The target is the cell division protein ZapA from Rhodobacterales.

Target sequence: MPEVKIEIGGRSFAVACQEGEEQFLYSAASLLDREAQTLLEQVGRMPEERMLLMAGLMLADKLVGSEERARAERAEASKLVQQIETLKAAPAERVEIPVVPDALRESLAEMAAQAEALADRIEESEES

Starting binder: GRRRRRRLSRRERREKMKMFVRMFKFFKKMFRERKRNGKSPSPPLLIMFDIFLYDFDDFLRDQ

Backbone model:
Amino acid sequence: MPEVKIEIGGRSFAVACQEGEEQFLYSAASLLDREAQTLLEQVGRMPEERMLLMAGLMLADKLVGSEERARAERAEASKLVQQIETLKAAPAERVEIPVVPDALRESLAEMAAQAEALADRIEESEES
Amino acid sequence: GRRRRRRLSRRERREKMKMFVRMFKFFKKMFRERKRNGKSPSPPLLIMFDIFLYDFDDFLRDQ
């Protein structure tokens, strides 16, 4: 099993890693190192064990915040979809010549922009 | 009982106190930012703070 060296907060660690998983390890270490560098920059040197623990918790805190934002965006999108379904079902809007209200057009544009942004983030995380 | 002696020089104690001061400022900033944004502190942030307070209390008992 190959041994890989990673650097976090100016410290080097040797980690046993399965063949073919080295890039995932480097990516994870990079995320942790980003938090560790912020910590060192703002607080200064600290014991290695504490530096790693704090950096991990900083990363966990950012994950929680990211999940909250994603949840809010999904809820907003669902609300807009429901508005669209309500407008499409309205009897007074059923005329021979289709009419798209401005509010619906704007909502669709916002939904498309949000969907594209999400797709771009997913595509970026999936790129080799 | 006999105190286990772990000597920090005057400079080392001062440097460690400065580190603790910077950590207090760091947490103060994180908590204030979340309060201003209408967010409560996350469990990871609270755990970080508890660990920090424990370390600071331990430092004070050593000196």
């Amino acid at each position: 099993m190959p041994e890989v060296k990673i650097e976090i907060g100016g410290r080097s660690f040797a980690v046993a890693c399965q063949e073919g998983e080295e890039q995932f390890l480097y990516s994870a270490a990079s995320l942790l190192d980003r938090e560790a560098q912020t910590l060192l920059e703002q607080v200064g040197r600290m014991p290695e064990e504490r530096m790693l623990l704090m950096a991990g918790l900083m990363l966990a805190d950012k994950l929680v915040g990211s999940e909250e934002r994603a949840r809010a965006e999904r809820a907003e999108a669902s609300k807009l979809v429901q508005q669209i379904e309500t407008l499409k079902a309205a009897p007074a809007e059923r005329v021979e010549i289709p009419v798209v209200p401005d509010a619906l057009r704007e909502s669709l544009a916002e939904m498309a922009a949000q969907a594209e942004a999400l797709a771009d983030r997913i595509e970026e995380s999936e790129e080799s | 009982g006999r105190r286990r002696r772990r000597r920090l020089s005057r400079r080392e104690r001062r440097e460690k106190m400065k580190m603790f001061v910077r950590m207090f400022k760091f947490f103060k900033k994180m908590f204030r930012e979340r309060k201003r944004n209408g967010k409560s502190p996350s469990p990871p942030l609270l755990i970080m703070f508890d660990i920090f307070l424990y370390d600071f209390d331990d430092f004070l008992r050593d000196q």

Every structure and outcome described here is a computational prediction, and none has been measured.

## Candidate 1: K39Y and M48L

The starting binder is the current lead. It has no reliable placement on the target, so its residues have no known partners. K39Y puts an aromatic ring in its loop, and M48L puts a branched side chain in its second helix.

The pair is predicted to be deleterious. The binder remains unplaced, leaving no contacts to explain the result.

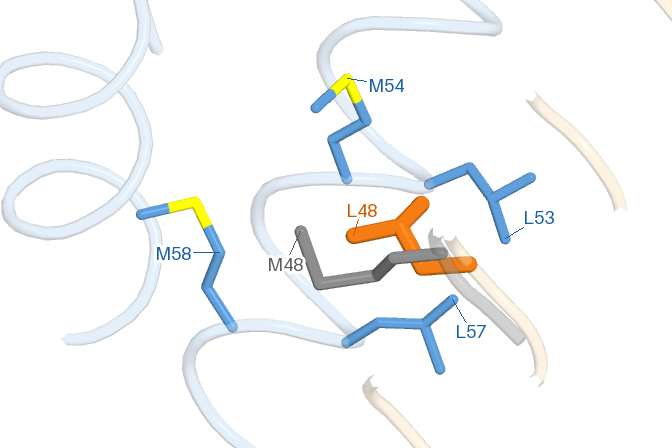
Binder edit M48L near target L53, M54, L57 and M58, with the old side chain in gray, the new one in orange and target residues in blue. The close-ups each come from a single predicted structure, whose polar contacts are dashed; some don't hold up in repeat predictions, and the text doesn't count them.

## Candidate 2: M48R and D55F

Both edits fall in the second helix, at positions without established contacts. M48R adds a positive charge, while D55F trades a negative charge for a hydrophobic ring.

This candidate ranks worse than the start. Its position on ZapA is still uncertain, and neither edit can be singled out.

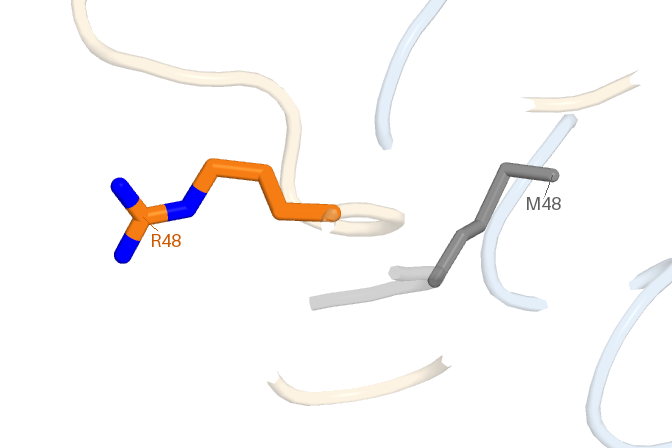
Binder edit M48R, with the old binder laid onto the new pose and no target residue close enough to draw.

## Candidate 3: S42P and I51V

S42P removes a hydroxyl from the loop and restricts its backbone. I51V shortens a hydrophobic side chain in the second helix. Neither original residue has a dependable partner.

The calculation disfavors the pair. No convincing complex emerges, so any cost in hydrogen bonding or packing is conjecture.

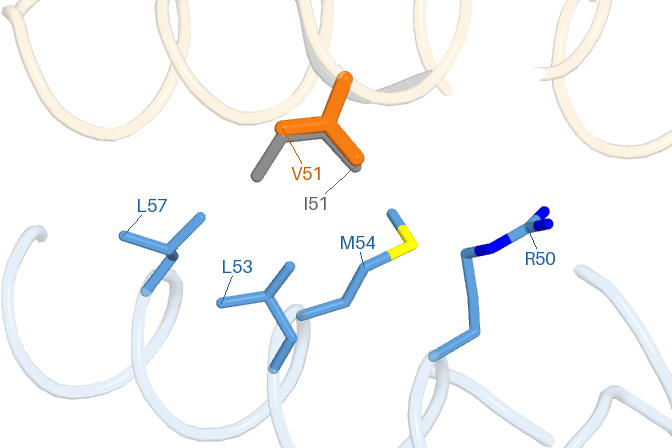
Binder edit I51V beside target R50, L53, M54 and L57.

## Candidate 4: R22E and D55K

Two charges are reversed, again where no contacts are known: R22E makes a site in the first helix negative, and D55K makes one in the second positive.

The result is a predicted loss. The net charge is unchanged, but without a settled binding mode we cannot say whether the location of the charges matters.

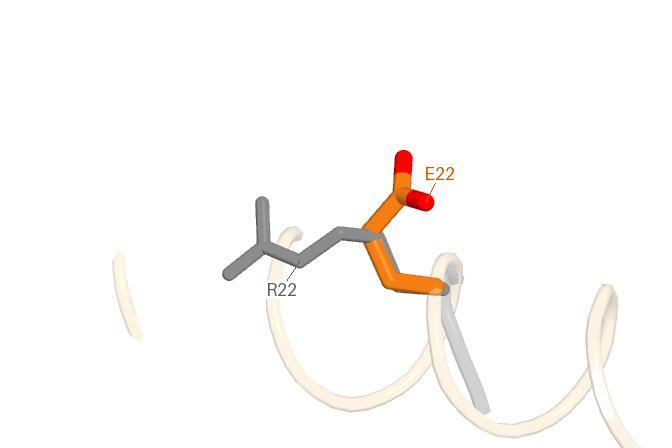
Binder edit R22E, with the old binder superimposed on the new pose and no target residue within drawing range.

## Candidate 5: R22I and M23Y

These neighbors in the first helix have no assigned partners. R22I replaces a long, charged side chain with a branched hydrocarbon, and M23Y replaces a flexible one with a bulky ring.

Together they are computed to be unfavorable. The more hydrophobic patch does not give the binder a definite site.

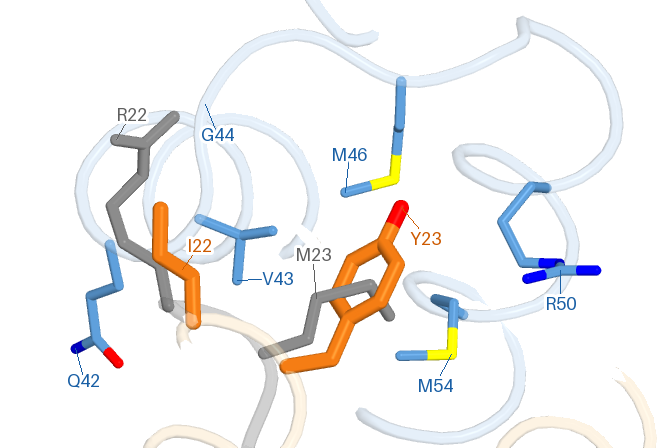
Binder edits R22I and M23Y with target Q42, V43, G44, M46, R50 and M54.

## Candidate 6: R22I and F52M

R22I now accompanies F52M, which exchanges a ring in the second helix for a flexible, sulfur-containing chain. What either old residue touches is unknown.

This pair also ranks worse, and the docking stays ambiguous. R22I is common to two losses, but it is never tested alone.

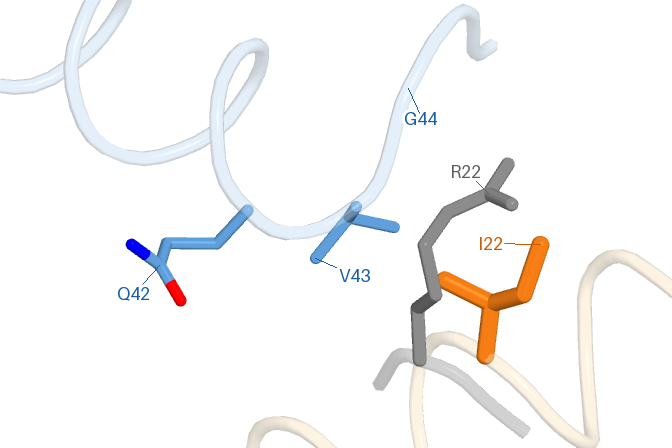
Binder edit R22I next to target Q42, V43 and G44.

## Candidate 7: R22S and D55E

R22S leaves a small polar side chain in the first helix. D55E keeps the acid in the second helix but lengthens it by one carbon. There are still no trustworthy contacts to compare.

The edits are predicted to be deleterious, and the model again offers no firm placement from which to infer a cause.

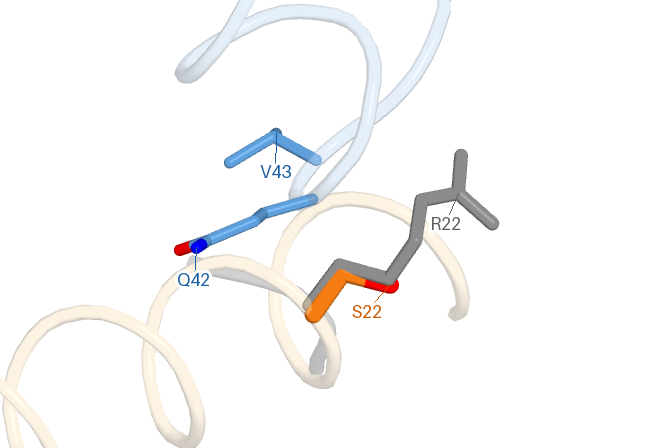
Binder edit R22S near target Q42 and V43, with the old binder laid onto the new pose.

## Candidate 8: M19A and D55N

M19A cuts a side chain in the first helix down to a methyl group, and D55N neutralizes the acid while roughly keeping its shape. Neither site has a defined partner in the current lead.

The candidate is disfavored by the calculation and finds no dependable site. The starting binder remains the current lead.

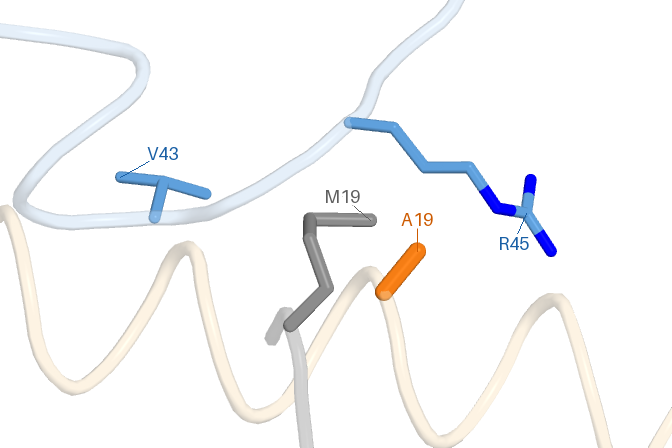
Binder edit M19A near target V43 and R45.

## Candidate 9: M23L and I47L

M23L and I47L each put leucine in place of another hydrophobic residue, one in each helix. Neither old side chain has reliable contacts.

The pair is a predicted gain and becomes the current lead. The binder now adopts a credible pose, with L23 against target V43 and L47 against target L57.

Leucine is less flexible than methionine, and it generally suits a helix better than isoleucine, which branches next to the backbone. Either property could help seat the helices on these nonpolar target residues, although this comparison cannot divide the credit.

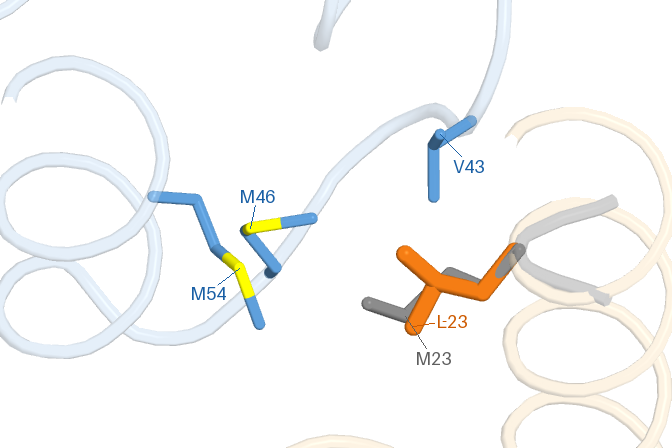
Binder edit M23L with target V43, M46 and M54.

## Candidate 10: R34K and P44N

Binder R34, in the first helix, forms a salt bridge with target D61. Binder P44, in the second, rests on target A60, D61 and V64. R34K keeps the charge on a shorter side chain, while P44N replaces a rigid ring with a polar amide.

The predicted loss is large, and the pose is no longer reliable. Both edits disturb the region around target D61. Lysine may not reproduce arginine's reach and hydrogen bonding, and asparagine may fit poorly against alanine and valine.

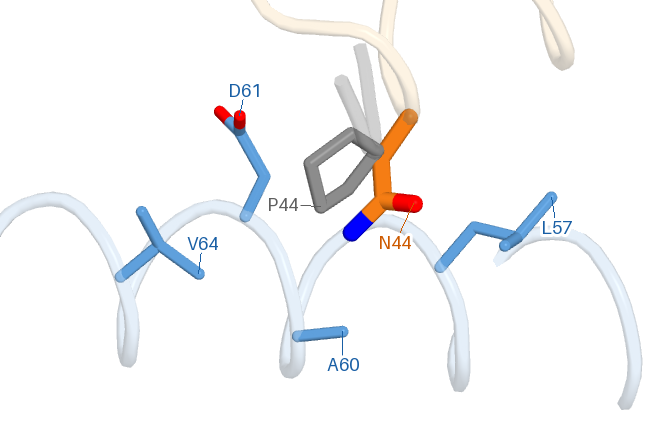
Binder edit P44N facing target L57, A60, D61 and V64.

## Candidate 11: L23V and L47K

L23V shortens the binder side chain that meets target V43. L47K puts a charge on the one that meets target L57.

This candidate ranks far worse and loses its defined position on ZapA. Valine may fall short of its partner, and lysine is costly to bury against a leucine, so either edit could be responsible.

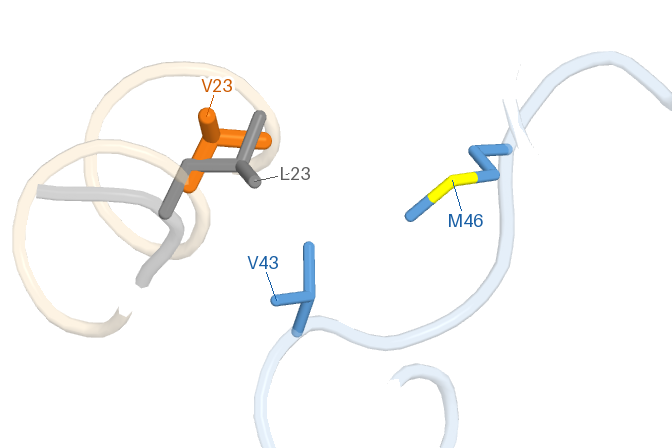
Binder edit L23V beside target V43 and M46.

## Candidate 12: K39H and L47I

K39H alters a loop residue that only grazes target E68. L47I restores the original isoleucine opposite target L57.

The combination is computed to be unfavorable, and confidence in the pose disappears. Leucine and isoleucine are isomers, so the result suggests that shape or helix preference matters at binder position 47, beyond hydrophobicity alone. The loop edit may contribute as well.

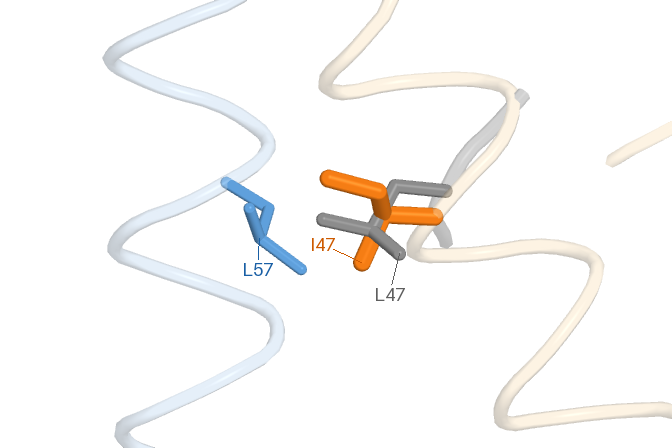
Binder edit L47I opposite target L57.

## Candidate 13: R22Q and F26Y

Binder R22 lies against target V43 and hydrogen bonds to its backbone. One turn along the helix, binder F26 nestles among target L39, Q42, V43 and M58. R22Q removes a charge, and F26Y adds a hydroxyl to the ring.

The calculation strongly disfavors the pair, and no firm pose survives. A hydroxyl may be hard to accommodate in the largely nonpolar surroundings of the ring, though glutamine could also upset the backbone hydrogen bond.

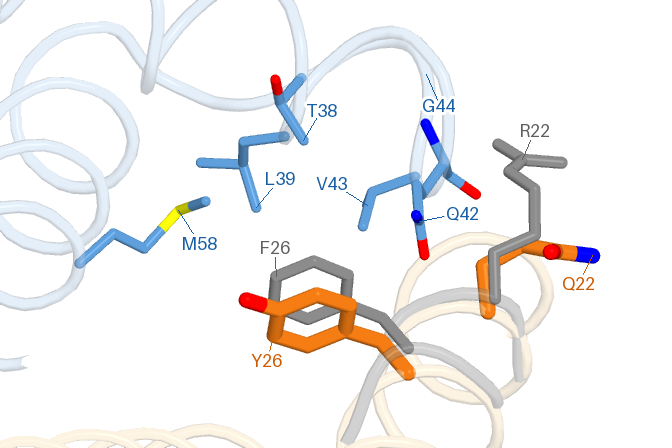
Binder edits F26Y and R22Q among target T38, L39, Q42, V43, G44 and M58.

## Candidate 14: K29N and L47D

K29N changes a residue in the first helix that just brushes target Q42. L47D sets an acid opposite target L57.

The pair is predicted to be strongly deleterious, and the binder's placement becomes uncertain. L47D is the likelier cause, since aspartate suits neither a helix nor a hydrophobic contact. Every replacement of L47 has accompanied a loss, though always alongside another edit.

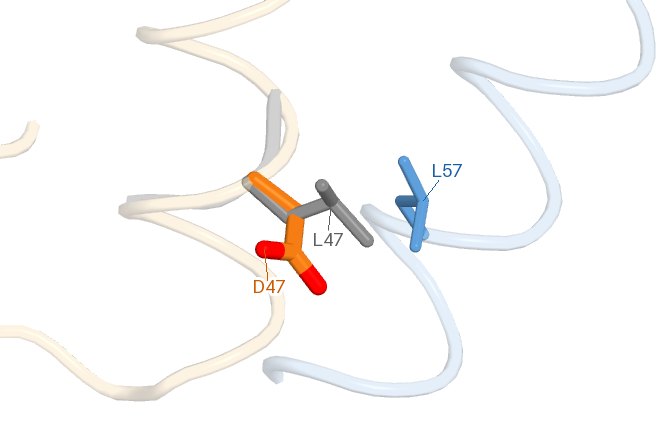
Binder edit L47D next to target L57.

## Candidate 15: R22N and F52Y

R22N shortens and neutralizes the side chain that leans on target V43 and bonds to its backbone. F52Y adds a hydroxyl to a ring in marginal contact with target M54.

This candidate ranks better and takes over as the current lead. Binder N22 keeps both the hydrogen bond and the packing with target V43, while Y52 still only skims target M54.

The essentially unchanged contacts do not explain the gain. They do suggest that the backbone bond needs no positive charge. Serine and glutamine appeared here in losing pairs, so polarity alone may not suffice, and asparagine's particular geometry may help.

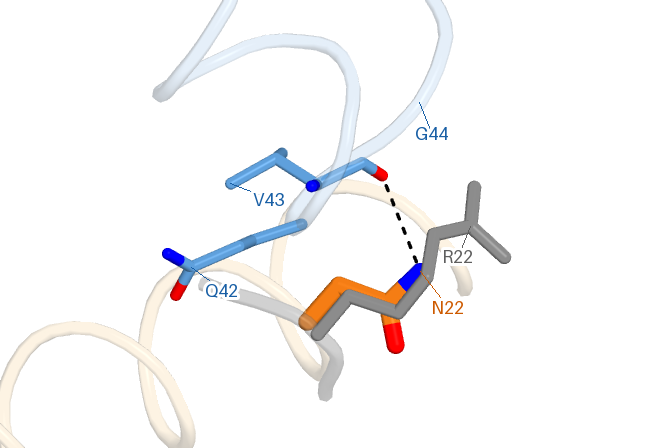
Binder edit R22N alongside target Q42, V43 and G44.

## Candidate 16: L23V and M30G

L23V again trims the side chain resting on target V43. M30G removes one that lightly touches target D61, leaving glycine within the first helix.

The outcome is a large predicted loss, with no dependable pose. Glycine may destabilize the helix, and valine may loosen its packing. L23V has now appeared in two severe losses, each time with a partner edit that could account for the damage.

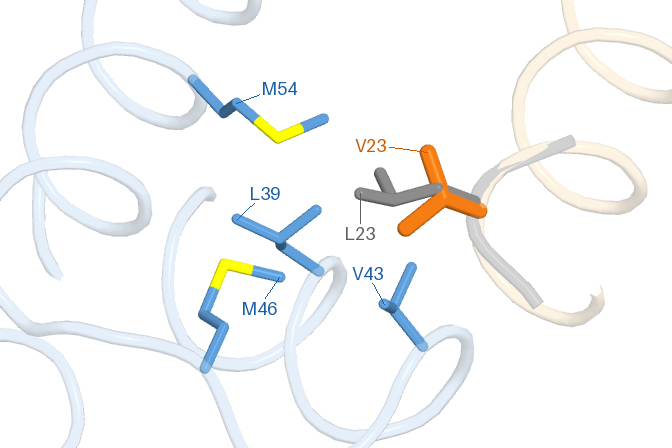
Binder edit L23V with target L39, V43, M46 and M54.

## Candidate 17: V21T and F24E

V21T and F24E make two hydrophobic sites in the first helix polar, one of them negatively charged. Neither old residue has a persistent contact with the target.

The pair is predicted to be beneficial and is carried forward in the current lead. T21 and E24 also stay clear of the target, but binder I51, in the other helix, now packs against target R50.

Any effect is probably indirect. Removing hydrophobic surface outside the interface, or adding an acid to a very basic helix, may help the binder settle into one arrangement.

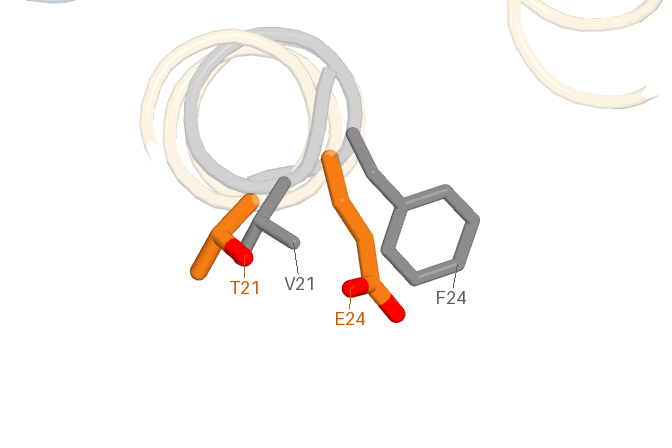
Binder edits V21T and F24E, with no target residue near enough to be shown.

## Candidate 18: F26L and K39E

F26L removes the aromatic ring that contacts target Q42, V43 and M58. K39E reverses the charge of the loop residue lying at the fringe of target E68.

The candidate ranks worse, so the current lead stands. L26 retains only target V43, and E39 makes a glancing contact with target R69. Elsewhere, binder K29 gains a hydrogen bond to target Q42, and binder R34 gains one to the backbone of target D61.

The likely reason is that leucine cannot span the surface covered by phenylalanine and the new hydrogen bonds do not compensate. K39E may share the cost.

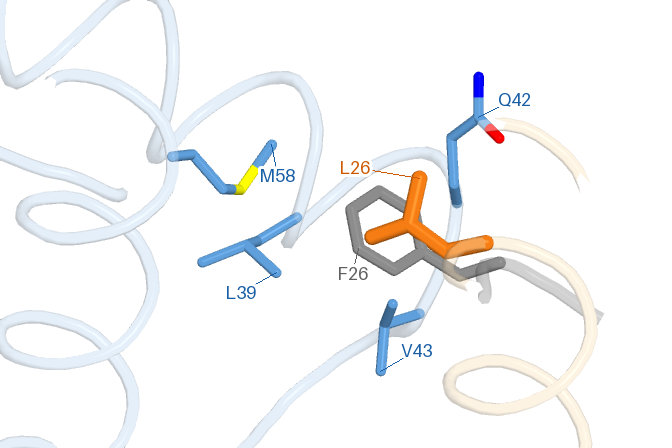
Binder edit F26L among target L39, Q42, V43 and M58.

## The resulting design

Candidate 17 is the best overall. It carries V21T, R22N, M23L, F24E, I47L and F52Y, ranks far better than the start, and has a confidently predicted interface.

Final binder: GRRRRRRLSRRERREKMKMFTNLEKFFKKMFRERKRNGKSPSPPLLLMFDIYLYDFDDFLRDQ

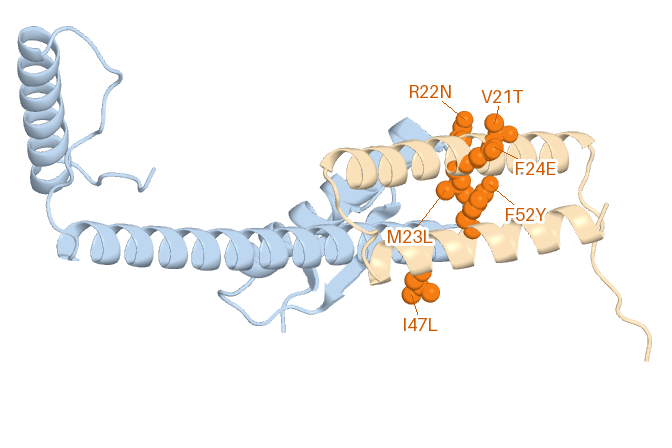
The whole final complex, with the target in pale blue, the binder in pale orange and side chains that differ from the start as orange spheres.

## What ZapA wants from a binder

The predictions favor hydrophobic packing from two helices, bordered by polar contacts. On the binder's first helix, they favor leucine at 23 against target V43 and phenylalanine at 26 across target Q42, V43 and M58. Asparagine at 22 supplies a hydrogen bond to the target's V43 backbone, and M19 covers target M46.

On the second helix, the favored design has leucine at 47 against target L57 and proline at 44 against target L57, A60, D61 and V64. Binder M48 meets target M54, L57 and M58, while binder I51 meets target R50, L53 and M54.

The modelled polar contacts call for an arginine at 34 and a serine at 42, which form a salt bridge and a hydrogen bond with target D61, and an acid at 55 to pair with target R50. Positions 19, 42, 48, 51 and 55 were varied only before a reliable pose existed, so their preferences are less certain. Away from the target, the calculation favors polar residues at 21 and 24.

Designs fare worse in the predictions with a charge or isoleucine at 47, valine at 23, leucine or tyrosine at 26, glycine at 30, or lysine at 34 combined with asparagine at 44. Because every edit came in a pair, these are choices to avoid on the strength of combinations, and their individual effects remain inferences.